The binder covered a patch of Endonuclease VIII, a DNA repair enzyme from Gammaproteobacteria, where a short helix and the loop following it lie beside strand residues. The surface mixed leucine and tyrosine side chains with polar groups and exposed backbone.

Target sequence: MPEGPEIRRAADKLEAAIKGEPLTDAWFAFPQLQPYQSLLIGQRVTHIATRGKALLTHFSGGLTLYSHNQLYGVWRVVDAGEQPASNRVLRVRLQTARKAILLYSASDIEMLTAEQVAHHPFLLRVGQMCWI

Starting nanobody (VHH) sequence: QVQLVESGGGLVQPGGSLRLSCAASGFTYRIAAMGWYRQAPGKQRELVARFVSGGGPIYADSVKGRFTISGDNAKNTVYLQMNSLKPEDTAVYYCNAHELDLTGTPKVFEYWGQGTQVTVSS

A model of the two together, with the target as the first chain:
Amino acid sequence: MPEGPEIRRAADKLEAAIKGEPLTDAWFAFPQLQPYQSLLIGQRVTHIATRGKALLTHFSGGLTLYSHNQLYGVWRVVDAGEQPASNRVLRVRLQTARKAILLYSASDIEMLTAEQVAHHPFLLRVGQMCWI
Amino acid sequence: QVQLVESGGGLVQPGGSLRLSCAASGFTYRIAAMGWYRQAPGKQRELVARFVSGGGPIYADSVKGRFTISGDNAKNTVYLQMNSLKPEDTAVYYCNAHELDLTGTPKVFEYWGQGTQVTVSS
Repeated sequence: MPEGPEIRRAADKLEAAIKGEPLTDAWFAFPQLQPYQSLLIGQRVTHIATRGKALLTHFSGGLTLYSHNQLYGVWRVVDAGEQPASNRVLRVRLQTARKAILLYSASDIEMLTAEQVAHHPFLLRVGQMCWI
Repeated sequence: QVQLVESGGGLVQPGGSLRLSCAASGFTYRIAAMGWYRQAPGKQRELVARFVSGGGPIYADSVKGRFTISGDNAKNTVYLQMNSLKPEDTAVYYCNAHELDLTGTPKVFEYWGQGTQVTVSS
């Protein structure tokens, strides 16, 4: 199967929260991702694809956020402006006027071009059912 | 060198109109977004309007219905039509642009214009 039902359901919930609405805020914990924060303002999440256990969050400007929760990553949906108390480390916040999606604890997070999504070694191996 | 050249600022009476222009040149890569920010004395710089390639424009709530951003991608130029101007719109208006290098790992470059003064006063 190209994706597990649990991962697709998670992606559907995230899409329902923010897809198609302009981003009003974007925040990344990792320094290598922080340059994208201001670029994403005004873009929209067009869809969230799944591939194996990875999520591919596509932005209208053409970039894609790759994320893999591994054993401990958790997504949460909140109202815009809400900052929930949590013992988990926040890694990503993507916010619209209405809602925000928050990724906690994950460490495997990258910004990709469309070409990199097509040729990403992990995504290609997962699609070919190869194991490292 | 990358340049953002703003024009169209000035003094106008309340209720009046102005049109700002920002011409961009010197980019090596794709311009992914252009927009306008403003800063009044003693206040933080705020987004006014932003036009992103592949998306629609966005506006600050304080200017919706009065300001319109438009662009000519072939000329790398954006415009801000400002109607029904209020004294609260008095600020320096800055053009902003993002350049996106998609060769390899994506790289983002951000640029600012020199600013143009808009004054709305009786």

Residues are numbered sequentially along each chain, not by an antibody scheme. All structures and binding changes were computed, and none was measured. Each mutant was built on the current lead, initially the starting nanobody, and compared with it.

The first mutant, R50→L/H98→Y, altered two hydrogen-bonding residues. In CDR2, R50 had bonded to the backbone of target S38, L39 and I41; in CDR3, H98 had bonded to S38 and rested against S38 and L39. The mutant was expected to be a much weaker binder. No reliable pose emerged. Leucine cannot supply arginine's side-chain hydrogen bonds, a plausible cause, although the two replacements were not separated.

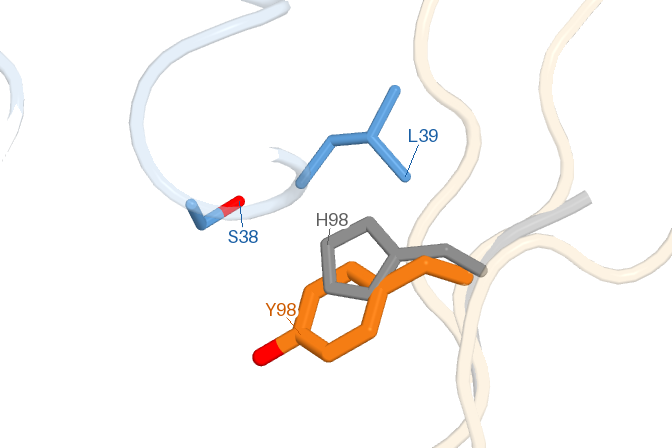
H98→Y laid onto the earlier pose near target S38 and L39, with the old side chain gray, the new one orange and target residues blue. Dashes in these pictures mark polar contacts in a single prediction; the discussion ignores those that don't recur across predictions.

V52→Y replaced a CDR2 valine that lay against target G42 and Q43. A weaker binder was expected, and its placement was uncertain. The aromatic ring may have been too large for a site so near the target loop.

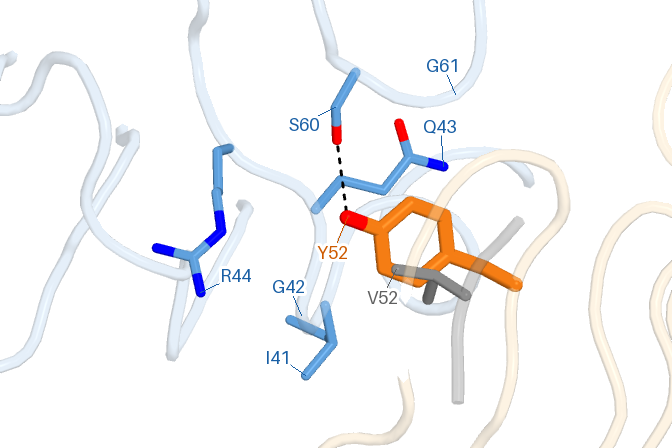
V52→Y beside target I41, G42, Q43 and R44.

In L100→T/P106→F, both replacements fell in CDR3. L100 had touched target L39 and L63, while P106 had contacted Y36, L63, M111, L112 and T113 and formed a backbone hydrogen bond to Y36. This pair was expected to give a much weaker binder. The complex could not be modelled with confidence. Lost hydrophobic surface at 100, added bulk at 106, or both could have been responsible.

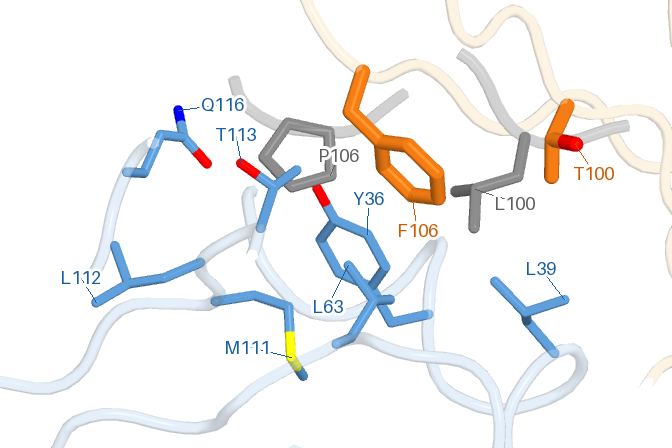
L100→T/P106→F near target Y36, L39, L63 and T113.

P106→M changed only that proline, nestled among target Y36, L63 and M111 to T113. The mutant was expected to be a weaker binder and had no dependable pose. Because methionine is also hydrophobic, proline's compact shape or its restraint of the loop probably mattered.

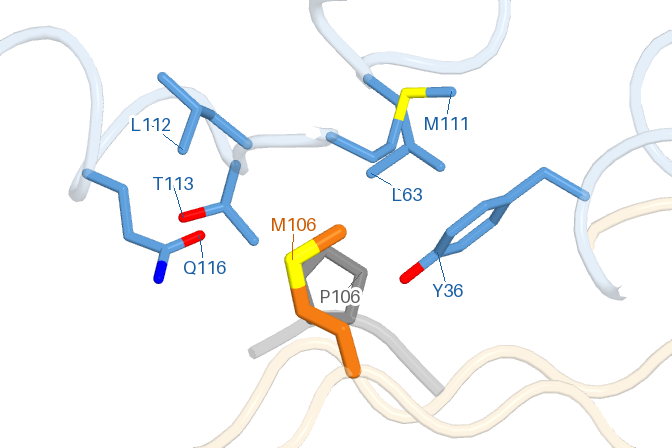
P106→M laid onto the earlier pose, with target Y36, L63 and M111 to T113.

G56→N added a side chain at a CDR2 position with no consistent target contact. The expected result was a weaker binder. N56 only grazed target R44, while binder V52 lost its contacts with G42 and Q43, and binder L100 lost L63. Glycine may have allowed a loop shape that seated the other residues.

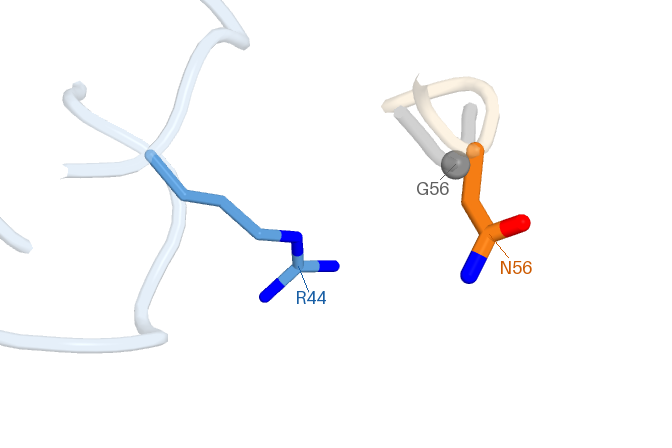
G56→N beside target R44.

H98→I exchanged the histidine that bonded to target S38 and touched L39 for a branched hydrophobic residue. This mutant was expected to be a stronger binder and became the current lead. I98 still lay against S38 and L39. Binder R50 gained a hydrogen bond to S38 but lost the one to the L39 backbone, and binder L100 lost contact with L63. Isoleucine may have suited the neighbouring leucine better while arginine took over bonding to the serine.

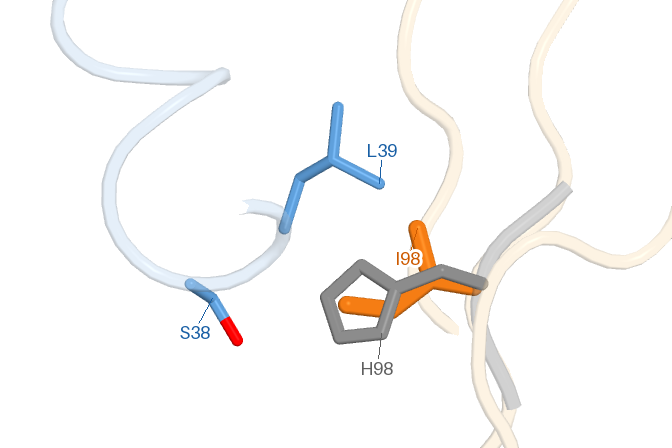
H98→I with target S38 and L39.

P106→L replaced the proline, which now contacted target Y36, L63 and T113 and retained its backbone bond to Y36. A much weaker binder was expected, with no trustworthy pose. As with methionine, a larger hydrophobic side chain apparently could not stand in for the ring.

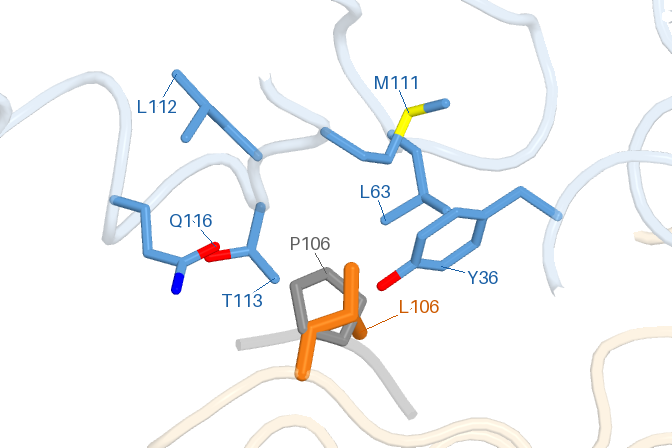
P106→L among target Y36, L63 and M111 to T113.

A32→S/G104→T combined a CDR1 site that brushed target L39 with a CDR3 site that brushed T113 and Q116. Together they were expected to make a stronger binder, and both were carried forward. The new residues remained marginal contacts, but binder L100 again met target L63. An indirect effect on loop shape was possible, and neither replacement could be credited alone.

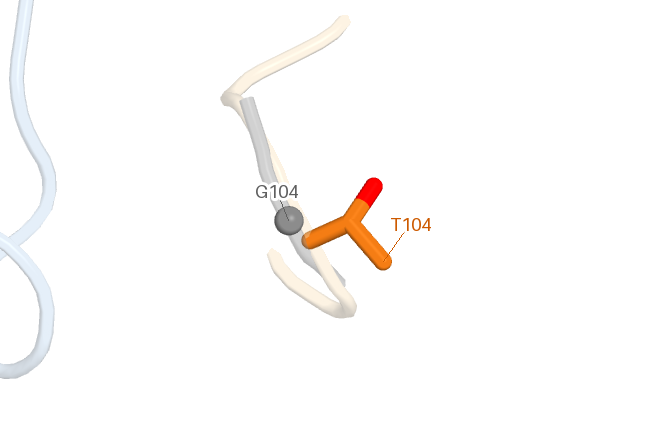
G104→T, with no target residue near enough to be drawn.

I98→H restored histidine where isoleucine lay against target S38 and L39. The reversion was expected to be a much weaker binder and could not be placed reliably. This supported a preference for an aliphatic residue at 98, although the contacts did not explain why histidine had permitted a defined pose in the starting design.

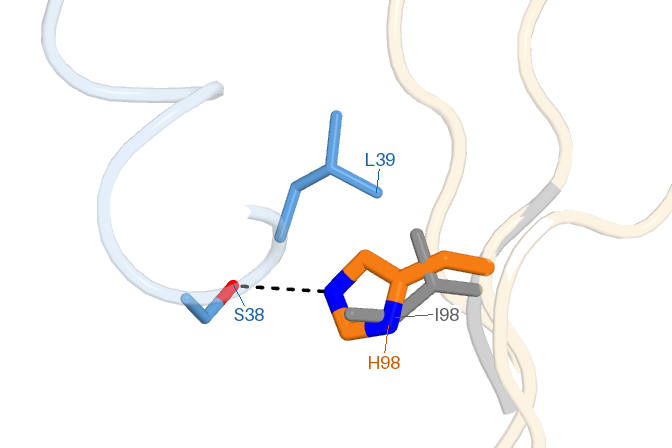
I98→H with target S38 and L39.

T105→P replaced a CDR3 threonine that lightly touched target Q116. Expected to be a stronger binder, this mutant became the current lead. P105 only skimmed target Y36, but binder T104 now settled against Q116. Consecutive prolines at 105 and 106 may have stiffened the loop in a shape suited to the surface.

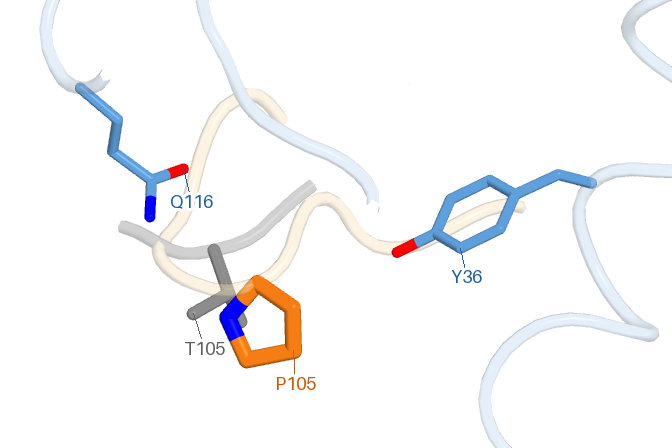
T105→P near target Y36 and Q116.

F109→Y added a hydroxyl to a CDR3 residue without persistent target contact. Binding was expected to be essentially unchanged, and F109 was retained. Tyrosine also stayed off the target, which probably explained the indifference.

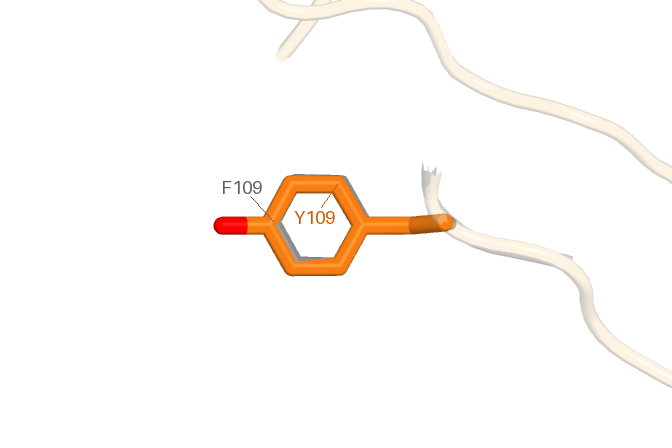
F109→Y, with no target residue close enough to show.

L100→G removed the side chain that rested on target L63. The mutant was expected to be a much weaker binder, and its pose was unresolved. Glycine probably sacrificed hydrophobic contact and may also have loosened CDR3.

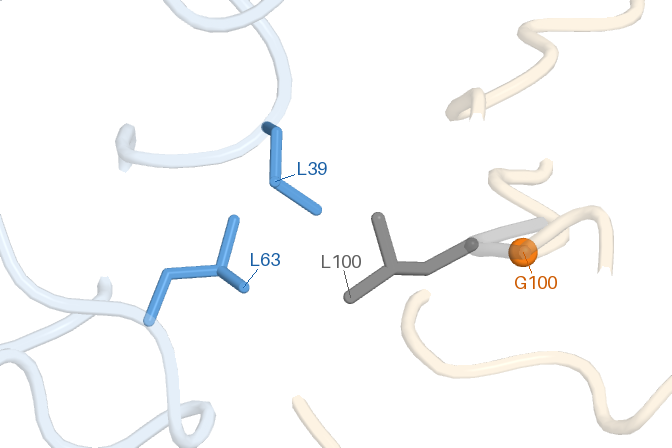
L100→G laid onto the earlier pose, with target L39 and L63.

V52→R/T104→R introduced arginines where valine touched target G42 and Q43 and threonine touched Q116. A much weaker binder was expected. R52 contacted G42 and hydrogen-bonded to its backbone but no longer met Q43, and R104 kept the Q116 contact. Binder R50 lost its bond to the I41 backbone. A long side chain at 52 may have disturbed R50, though a cost from R104 could not be excluded.

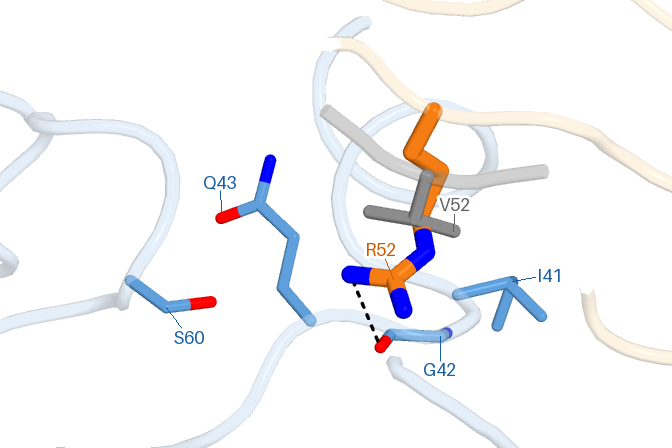
V52→R near target I41, G42, Q43 and S60.

I58→F/P105→T enlarged a CDR2 residue lying against target P22, I41 and G42 and reverted the proline that skimmed Y36. The combination was expected to be a weaker binder. F58 kept those contacts and added T24, while T105 again brushed Q116 and binder T104 lost its close contact there. Undoing the earlier proline gain could account for the result, leaving the effect of phenylalanine unknown.

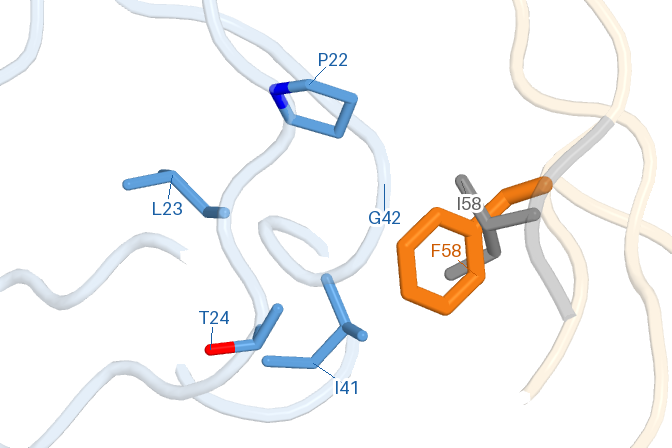
I58→F near target P22, T24, I41 and G42.

L100→Y put an aromatic ring in place of the leucine against target L63. It was expected to yield a much weaker binder, and no convincing pose was found. Taken with the glycine result, this suggested a site that needed a hydrophobic side chain of about leucine's size.

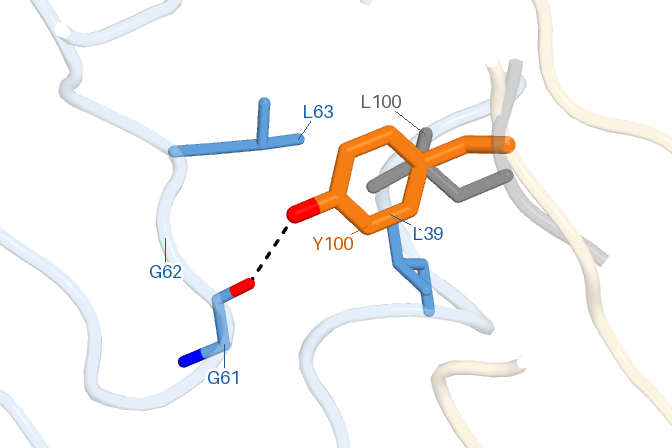
L100→Y near target L39, G61, G62 and L63.

The best design overall carried A32→S/H98→I/G104→T/T105→P. It was expected to be a much stronger binder than the starting nanobody, and its interface was predicted with confidence.

Final sequence: QVQLVESGGGLVQPGGSLRLSCAASGFTYRISAMGWYRQAPGKQRELVARFVSGGGPIYADSVKGRFTISGDNAKNTVYLQMNSLKPEDTAVYYCNAIELDLTTPPKVFEYWGQGTQVTVSS

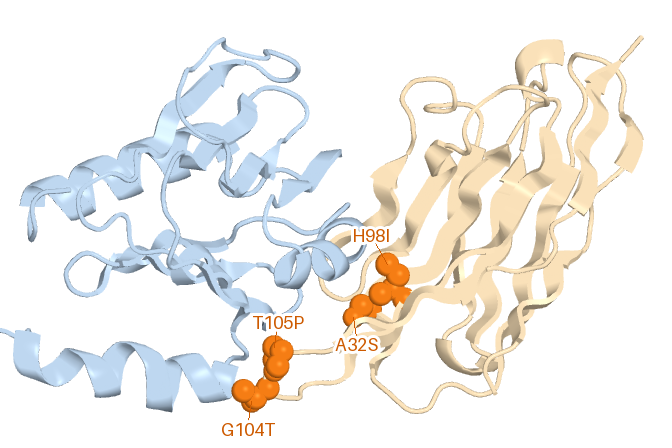
The final complex, with the target pale blue, the binder pale orange and side chains differing from the start as orange spheres.

Against this target, the predictions favored compact hydrophobic side chains over Y36, L39 and L63, supplied by binder I98, L100, P106 and V108. Isoleucine was preferred to histidine at 98, leucine to glycine or tyrosine at 100, and proline to the alternatives tried at 105 and 106. Along the target loop from I41 to Q43, binder V52 and I58 provided branched aliphatic contacts, while binder L102 and T104 met target T113 and Q116. Hydrogen bonds completed the modelled interface: binder R50 to target S38 and the backbone of S38 and I41, binder E110 to S38, and binder R30 to the G61 backbone. Binder R30, L102, V108 and E110 were never varied, and R50 only in a pair.

The predictions also favored keeping glycine at 56 and avoiding large side chains at 52, longer replacements for P106, and either removal or aromatic enlargement of the side chain at 100. Close fit and a well-shaped CDR3 appeared to count for more than added bulk.